Fitting a nanobody to a TIGR03067 domain protein

How can a few loops grip a surface that mixes oily side chains with charged ones? This site, on a TIGR03067 domain-containing protein from Rhodanobacter, has leucines and aromatic rings on its strands, along with acidic residues and an arginine. Covering the nonpolar parts is generally favorable, but a polar group that loses its water needs a new partner.

The target sequence: MPHTHDTFAADASARDLAALQGTWEQVDFEENGVANPPDIHGAPGAITVIRGQHFEVRTIEGGLLLEGSFEIDASATPKAITWTDSMGSDAGKPLPAIYTLDGDRFVFIASDEGMPRPQVFRTTQGQTMRSFVRK

The starting nanobody: QVQLQESGGGLVQAGGSLRLSCAASGRTDSINLMAWFRQTPGKEREFVAAIIVRSGSTLYADSVKGRLTISRGNAKNTVSLQMNVLKPDDTAVYYCAAIVVYRAGVQTYWGQGTQVTVSS

Predicted structure:
Amino acid sequence: MPHTHDTFAADASARDLAALQGTWEQVDFEENGVANPPDIHGAPGAITVIRGQHFEVRTIEGGLLLEGSFEIDASATPKAITWTDSMGSDAGKPLPAIYTLDGDRFVFIASDEGMPRPQVFRTTQGQTMRSFVRK
Amino acid sequence: QVQLQESGGGLVQAGGSLRLSCAASGRTDSINLMAWFRQTPGKEREFVAAIIVRSGSTLYADSVKGRLTISRGNAKNTVSLQMNVLKPDDTAVYYCAAIVVYRAGVQTYWGQGTQVTVSS
């Protein structure tokens, strides 16, 4: 018989994966312990599209800025997400992160490859936190 | 984490031309898009032109189509704005911006700006 933990972990992750589907707008940014760095204005607006375990970040005009994949474990405490960009300076590198997902709001904080997964939603050196609202 | 330095601004007569340049330094590996904006006192920054670094695709505000051209320079982290047939209405501080794509998301960095003044 399967362990109860394994069954609930798969169910929780499936529910969060379903809830992550769709289009998100980044609304907050924190990096290296500094929230909302000065002079951030929306240059051509950007959206994040999640489809399956794939993400794309695009301009609202449709230009691709970034894409990649992710895996989640909603049974972890805090809930875990691991991002792998397919392009850019972190291409192919699994970035350990944690997240919260509450209907219309999605927040994650990530470390560099090989560094400890974050445990709190406040950045220190080498960490990036992003907040999104559903579109 | 990204520093942007504009150059090439100045005083020019109406009908004239000017070429702005912007160089990025720092964590430039993740720059995916570079853009020019402009601002007159009392107004919000106005989009002028952008180039997607990977594809070379460009975007322009309607107000500048046909007169202003964004291009990338020889270095992958440098862009230029060729400004032709300049009008007094083009007078503004011109800002370079970089969209840095990093850790599953984006953020924008801005330069200090360069003044363009078009006299009649």
């Amino acid at each position: 018989m399967p362990h109860t933990h394994d069954t609930f972990a798969a169910d929780a992750s499936a529910r969060d994966l379903a809830a992550l589907q769709g289009t998100w707008e980044q609304v907050d940014f924190e990096e290296n312990g500094v929230a909302n760095p000065p002079d951030i204005h929306g240059a051509p607006g950007a959206i994040t599209v999640i489809r399956g375990q794939h993400f794309e970040v695009r301009t609202i005009e449709g230009g691709l800025l970034l894409e990649g994949s992710f895996e989640i474990d909603a049974s972890a405490t805090p809930k875990a997400i691991t991002w792998t960009d397919s392009m850019g300076s972190d291409a192919g590198k699994p970035l350990p992160a944690i997240y919260t997902l509450d209907g219309d709001r999605f927040v994650f904080i990530a470390s560099d490859e090989g560094m400890p997964r974050p445990q709190v939603f406040r950045t220190t050196q080498g960490q990036t936190m992003r907040s999104f609202v559903r579109k | 984490q990204v520093q942007l330095q504009e150059s090439g601004g100045g005083l020019v007569q109406a009908g004239g031309s000017l070429r702005l340049s912007c160089a990025a330094s720092g964590r430039t590996d993740s720059i995916n898009l570079m853009a020019w904006f402009r601002q007159t006192p009392g107004k919000e920054r106005e989009f002028v032109a952008a180039i997607i670094v990977r594809s070379g695709s460009t975007l322009y505000a309607d107000s500048v189509k046909g007169r202003l051209t964004i291009s990338r320079g020889n270095a992958k982290n440098t862009v230029s704005l060729q400004m032709n047939v300049l009008k007094p209405d083009d007078t503004a501080v011109y800002y370079c911006a970089a969209i840095v794509v990093y850790r599953a998301g984006v953020q924008t960095y801005w330069g200090q700006g360069t003044q363009v003044t078009v006299s009649s």

Every complex here is modeled, and every binding outcome is a prediction, not a measurement. Residues are numbered sequentially along each chain, not by an antibody scheme. Each candidate mutates the template, the best binder so far.

1. Isoleucine 52 to leucine changes a CDR2 residue that only grazes the target's Gly63 and Leu64. Predicted affinity shows no real departure from the template, which stays. Leu52 finds no steady contact, so the shape of this side chain probably matters little.

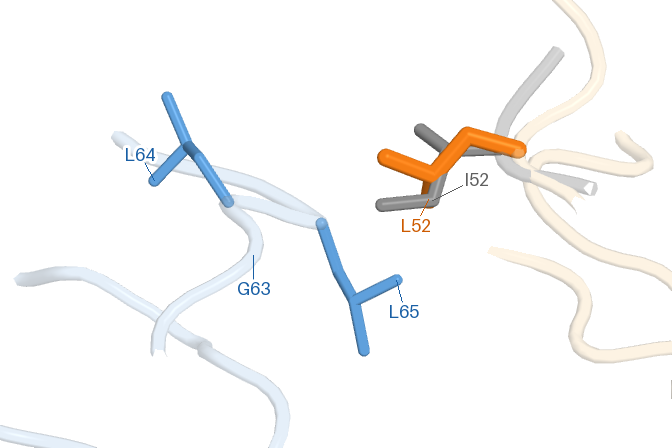
Isoleucine 52 to leucine near Gly63, Leu64 and Leu65, with the old side chain gray, the new one orange and target residues blue. Each close-up shows one of several predicted models, with close polar atoms joined by dashes; the discussion ignores those that don't recur across predictions.

2. Serine 30 to aspartate alters a CDR1 residue that hydrogen-bonds to the target's Ser89. The mutation is predicted to be binding-neutral and is not kept. Aspartate also bonds to Ser89, apparently trading one polar partner for an equivalent one.

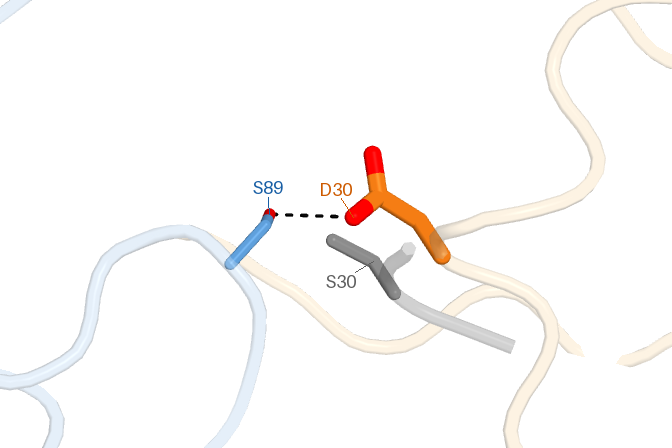
Serine 30 to aspartate beside the target's Ser89.

3. Tyrosine 102 to leucine and alanine 104 to proline both fall in CDR3. Tyr102 bonds through its backbone to the target's Arg130, and Ala104 nestles against the target's Phe55 and Trp83. The pair weakens predicted binding and is dropped. No reliable pose emerges; proline may distort the loop, but either mutation could be responsible.

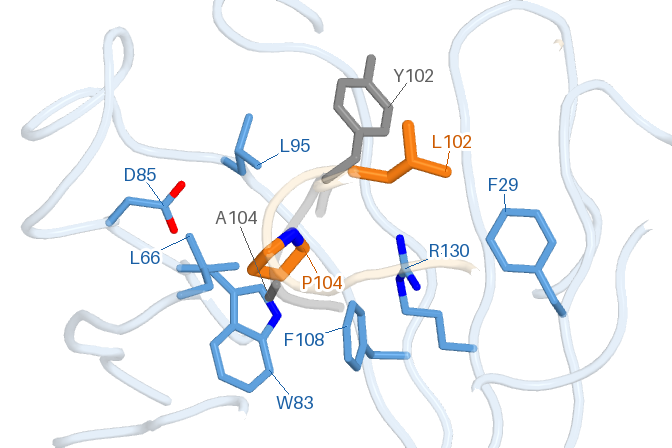
Alanine 104 to proline and tyrosine 102 to leucine, with the target's Trp83, Asp85, Phe108 and Arg130.

4. Arginine 103 to serine comes with alanine 104 to valine, at that same aromatic patch. On the target, Arg103 lies against Leu95, forms a salt bridge with Asp112, and hydrogen-bonds to Thr128 and the Gly126 backbone. Predicted affinity is severely compromised, and the template stands. The model cannot place this binder with confidence. Serine lacks arginine's reach and charge, and valine may crowd the rings.

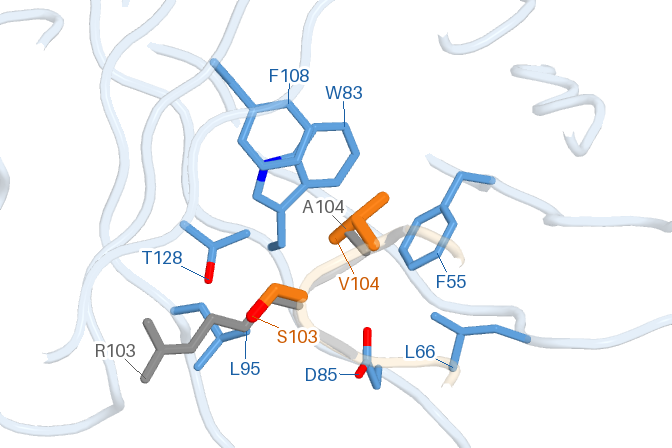
Arginine 103 to serine and alanine 104 to valine, with the target's Phe55, Trp83, Leu95 and Thr128.

5. Glycine 105 to asparagine and glutamine 107 to tryptophan enlarge two CDR3 residues. Gly105 brushes the target's Gln26, Leu66 and Arg130, while Gln107 rests on its Phe29 and bonds to Arg130. Computed affinity declines steeply, so neither is kept. There is no trustworthy pose, though added bulk or lost glycine flexibility could be the cause.

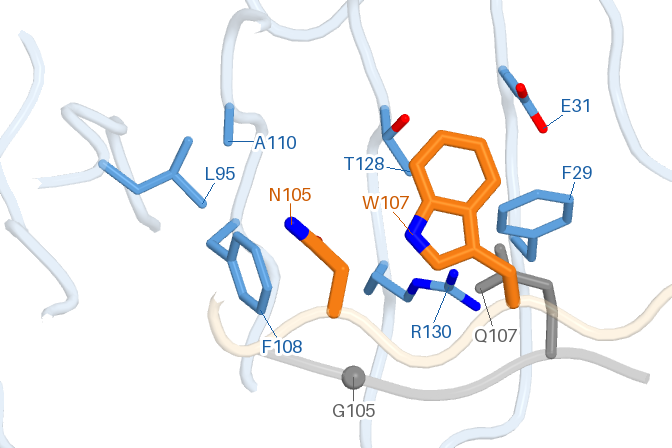
Glutamine 107 to tryptophan and glycine 105 to asparagine, with the target's Phe29, Glu31 and Arg130.

6. Valine 101 to proline replaces a CDR3 residue lying on the target's Leu65 and Leu66. It is a predicted gain for binding and becomes the template. Pro101 meets Leu66 and Gly88, and the binder's Tyr102 and Arg103 both engage the target's Glu31, the arginine through a salt bridge. The binder's Arg54 loses its packing on the target's Met87. Proline restricts the backbone, which plausibly holds the loop in a shape that suits the site.

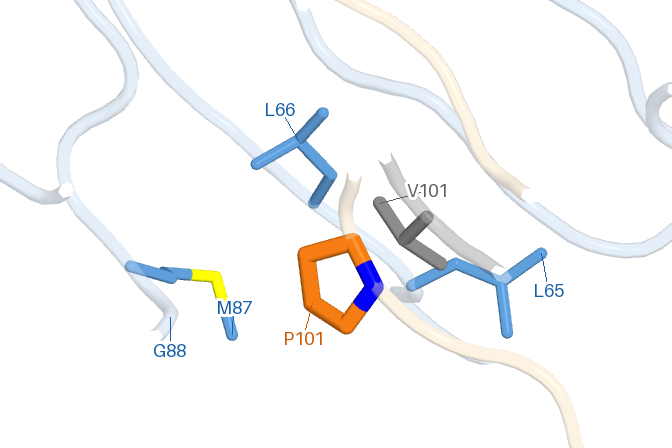
Valine 101 to proline among the target's Leu65, Leu66, Met87 and Gly88.

7. Leucine 59 to lysine, in CDR2, joins glycine 105 to proline. Leu59 leans on the target's Glu61, and Gly105 skims its Val57, Leu66 and Arg130. Together they greatly weaken predicted binding and are discarded. No dependable pose results. Both candidates that replace Gly105 fare badly, hinting that the loop needs glycine, though neither isolates it.

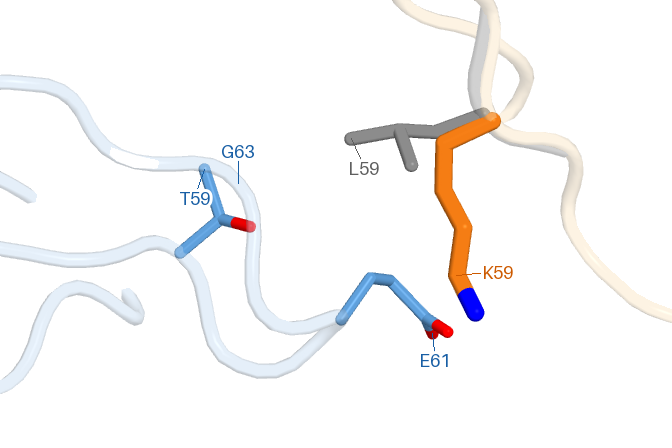
Leucine 59 to lysine, laid onto the template's pose, near the target's Thr59, Glu61 and Gly63.

8. Serine 30 to aspartate returns, with isoleucine 99 to valine in CDR3. Ser30 now has no steady partner, and Ile99 touches the target's Leu65. Predicted affinity is improved, and both enter the template. Asp30 sits against the target's Gly88 and Ser89, bonding to the latter's backbone, while Val99 settles on its Ala43. Aspartate was neutral on the earlier template, so the gain could reflect valine, the new context or both.

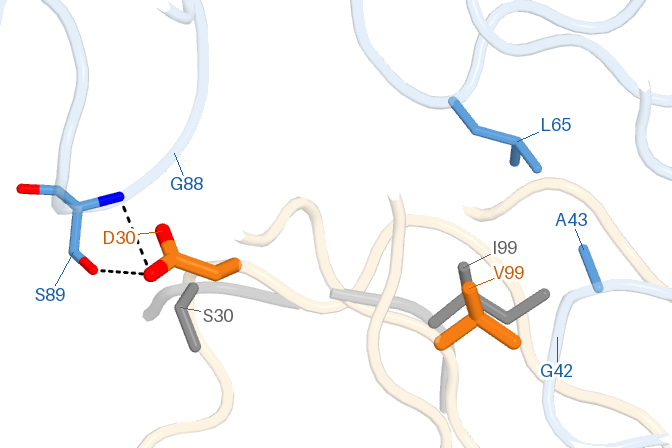
Isoleucine 99 to valine and serine 30 to aspartate, with the target's Ala43, Leu65, Gly88 and Ser89.

9. Arginine 103 to glutamine removes the charge that pairs with the target's Asp112, from a side chain also touching its Leu95, Gly126 and Thr128. Modeled affinity declines, and arginine stays. Gln103 still hydrogen-bonds to Asp112, Gly126 and Thr128, but the salt bridge, the Leu95 packing and backbone bonds to the target's Asp85 and Arg130 disappear. A shorter, neutral side chain seems an incomplete substitute in this acidic pocket.

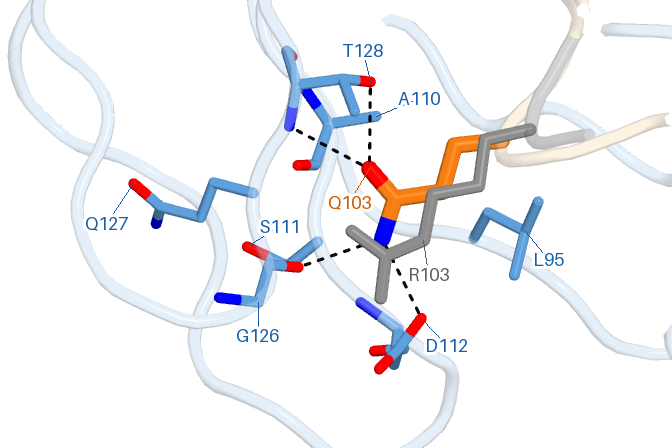
Arginine 103 to glutamine, with the target's Leu95, Asp112, Gly126 and Thr128.

10. Leucine 33 to tyrosine, in CDR1, accompanies isoleucine 52 to proline. Leu33 covers the target's Pro44 and Leu65, while Ile52 hardly reaches its Thr59 and Gly63. The pair is a predicted loss for binding and is set aside. Tyr33 keeps only Leu65, Pro52 has no stable partner, and the binder's Val99 leaves the target's Ala43. The larger ring may fit poorly, or proline may disturb CDR2.

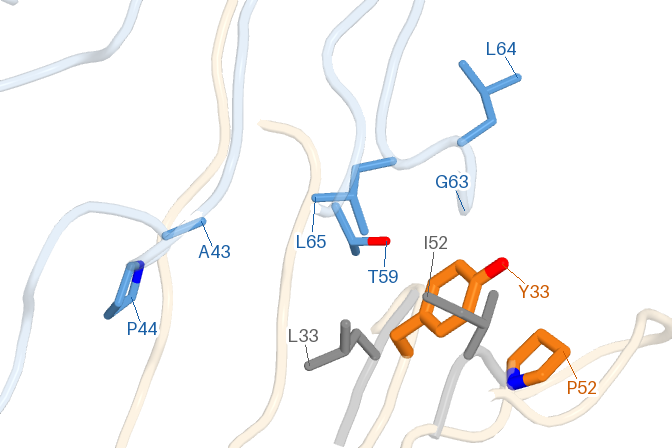
Leucine 33 to tyrosine and isoleucine 52 to proline, with the target's Pro44, Thr59, Gly63 and Leu65.

11. Isoleucine 52 to leucine is tried again, now at the fringe of the target's Thr59 and Gly63. It leaves predicted binding about as is, and the template is unchanged. Leu52 does rest on Gly63, but that contact appears to be worth little.

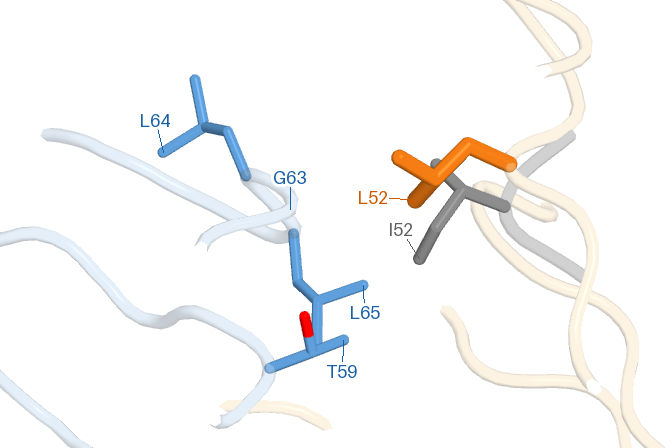
Isoleucine 52 to leucine near the target's Thr59, Gly63, Leu64 and Leu65.

12. Valine 99 to tryptophan is paired with arginine 103 to glutamine, replacing residues that touch the target's Ala43 and Asp112, respectively. Predicted affinity is compromised, so neither carries forward. Trp99 lies on the target's Leu65, displacing perhaps the binder's Asn32, which loses its packing there. Gln103 again lacks the salt bridge. Glutamine alone already lowers the prediction, so tryptophan's own effect is unclear.

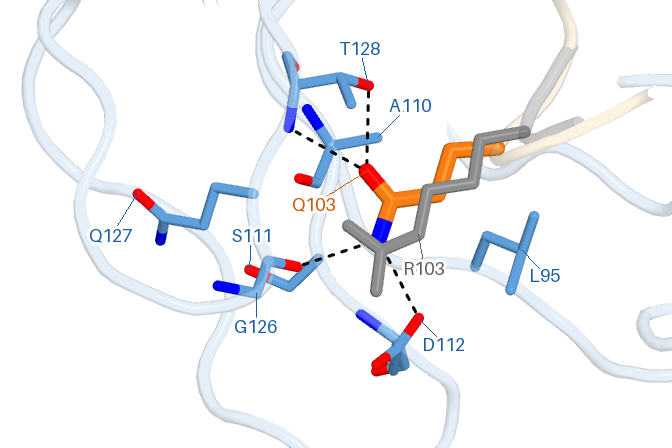
Arginine 103 to glutamine beside the target's Ala110, Ser111, Asp112 and Thr128.

13. Arginine 54 to leucine, in CDR2, comes with arginine 103 to asparagine. Arg54 just brushes the target's Met87, while Arg103 pairs with its Asp112. Computed affinity falls far below the template's, and both are dropped. Leu54 has no lasting contact. Asn103 hydrogen-bonds to the target's Asp112 and Thr128 but misses Leu95 and Gly126. Lost length and charge at 103 are the likelier cause, though Leu54 may contribute.

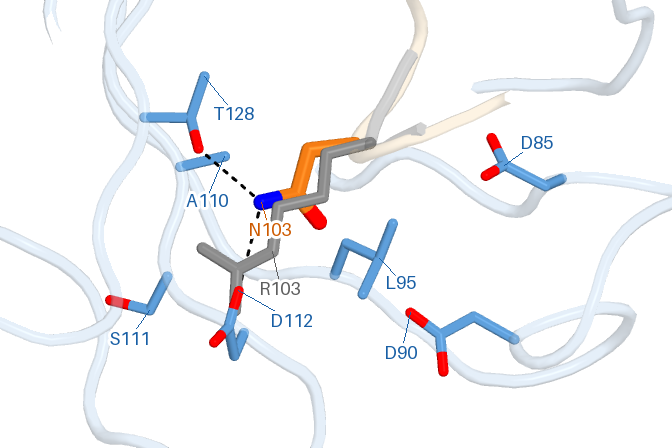
Arginine 103 to asparagine, with the target's Asp85, Leu95, Asp112 and Thr128.

14. Isoleucine 52 to glycine joins tyrosine 102 to leucine. Ile52 is marginal to the interface, while Tyr102 packs against and hydrogen-bonds to the target's Glu31. This is a predicted loss for binding, and the template holds. Leu102 retains only the backbone bond to the target's Arg130, and Gly52 makes no steady contact. Losing Glu31 probably matters, although glycine could also loosen CDR2.

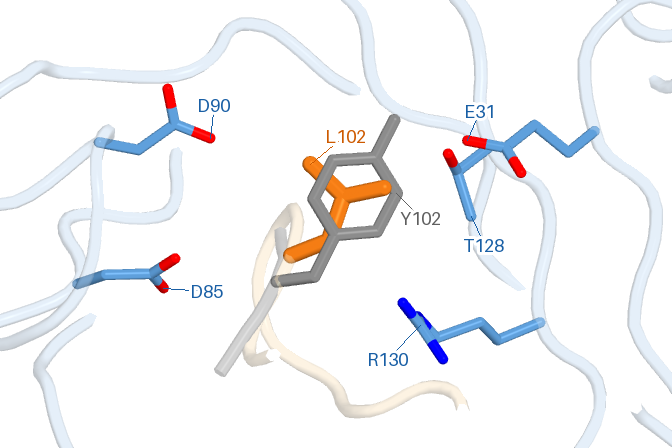
Tyrosine 102 to leucine, with the target's Glu31, Thr128 and Arg130.

15. Arginine 103 to phenylalanine and alanine 104 to glycine replace the salt bridge to the target's Asp112 and the methyl group against its Phe55, Trp83 and Phe108. They sharply weaken predicted binding and are not kept. The pose is uncertain, but phenylalanine offers an acid no partner, and glycine would leave the aromatic patch unfilled.

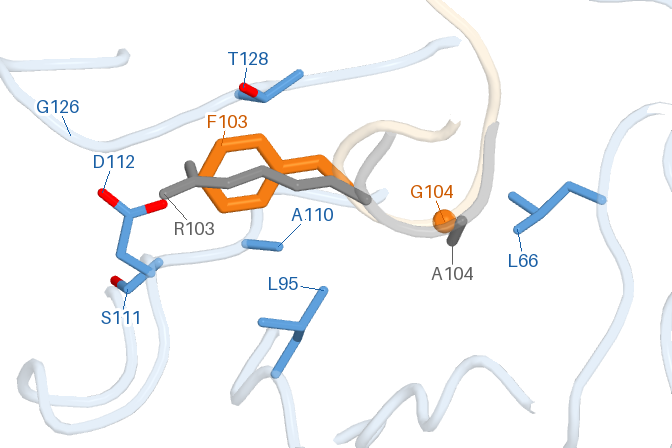
Arginine 103 to phenylalanine and alanine 104 to glycine, with the target's Leu66, Leu95, Asp112 and Thr128.

16. Valine 106 to phenylalanine enlarges a CDR3 residue sitting on the target's Val57 and Leu65. Predicted affinity is essentially unaltered, and valine remains. The ring keeps Leu65 and reaches the target's Ala43 and Ala46 but gives up Val57, seemingly an even exchange of nonpolar surface.

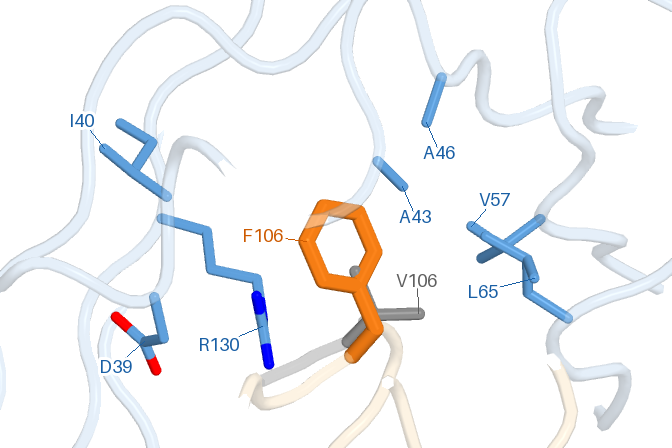
Valine 106 to phenylalanine, with the target's Ala43, Ala46, Val57 and Leu65.

17. Arginine 54 to threonine shortens a side chain in glancing contact with the target's Met87. Modeled affinity stays about level, so the template does too. Thr54 has no steady partner. Arginine seems dispensable here, which supports position 103 as the main problem in candidate 13.

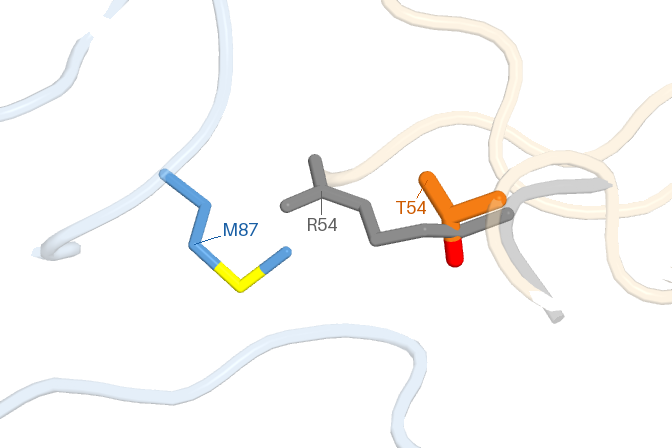
Arginine 54 to threonine near the target's Met87.

18. Asparagine 32 to lysine, in CDR1, comes with valine 106 to leucine. Asn32 touches the target's Leu65 and bonds to its backbone, while Val106 covers Val57 and Leu65. The pair is a predicted gain for binding and is kept. Lys32 packs on Leu65 without the hydrogen bond, Leu106 retains valine's partners, and the binder's Arg103 adds a backbone bond to the target's Asp90. Longer side chains may fit more snugly, but the contacts do not clearly explain the gain or separate the mutations.

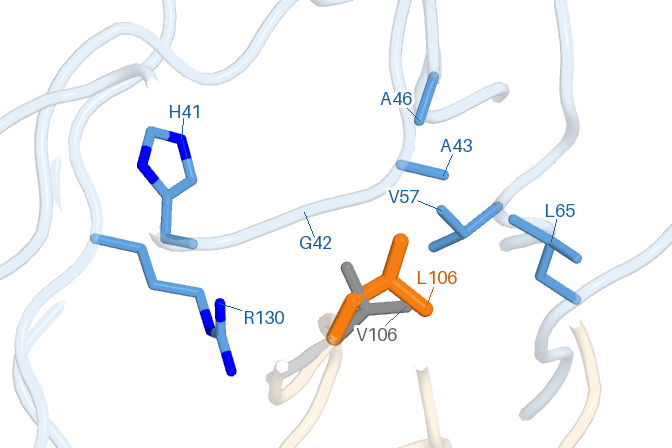
Valine 106 to leucine, with the target's Ala43, Val57, Leu65 and Arg130.

Candidate 18 is the best design overall, predicted to bind far better than the start, with a confidently modeled interface. It carries Asp30, Lys32, Val99, Pro101 and Leu106.

The final sequence: QVQLQESGGGLVQAGGSLRLSCAASGRTDDIKLMAWFRQTPGKEREFVAAIIVRSGSTLYADSVKGRLTISRGNAKNTVSLQMNVLKPDDTAVYYCAAVVPYRAGLQTYWGQGTQVTVSS

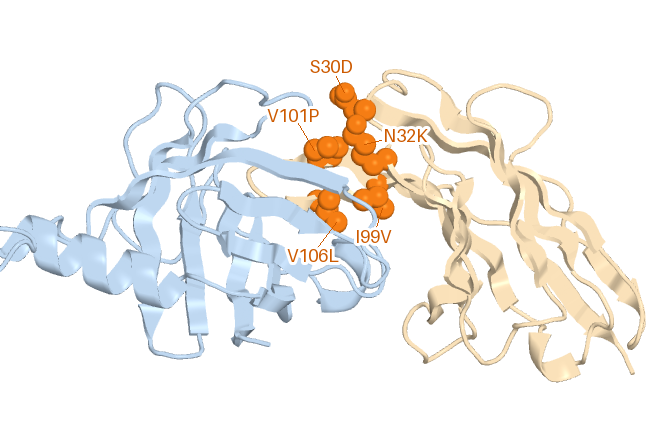
The final complex, with the target pale blue, the binder pale orange and side chains that differ from the start as orange spheres.

The predictions favor an interface carried by CDR3. Position 103 wants arginine, long and positive enough to cross the target's Leu95 and pair with its Glu31 and Asp112. Proline at 101 is the only mutation to improve the prediction on its own. On evidence from paired mutations, 102 suits a tyrosine that can bond to Glu31, 104 a small alanine against the target's Phe55, Trp83 and Phe108, and 105 a glycine.

Around that core, the models favor aliphatic surface from binder positions 32, 33, 99 and 106 over the target's Ala43, Val57 and Leu65, and accommodate aspartate at 30 beside its Gly88. Binder positions 52 and 54 offer little direct contact. The predictions argue against shortening or neutralizing Arg103, and for caution in replacing Ala104 or Gly105. Extra aromatic bulk brings no predicted gain in any candidate that tries it.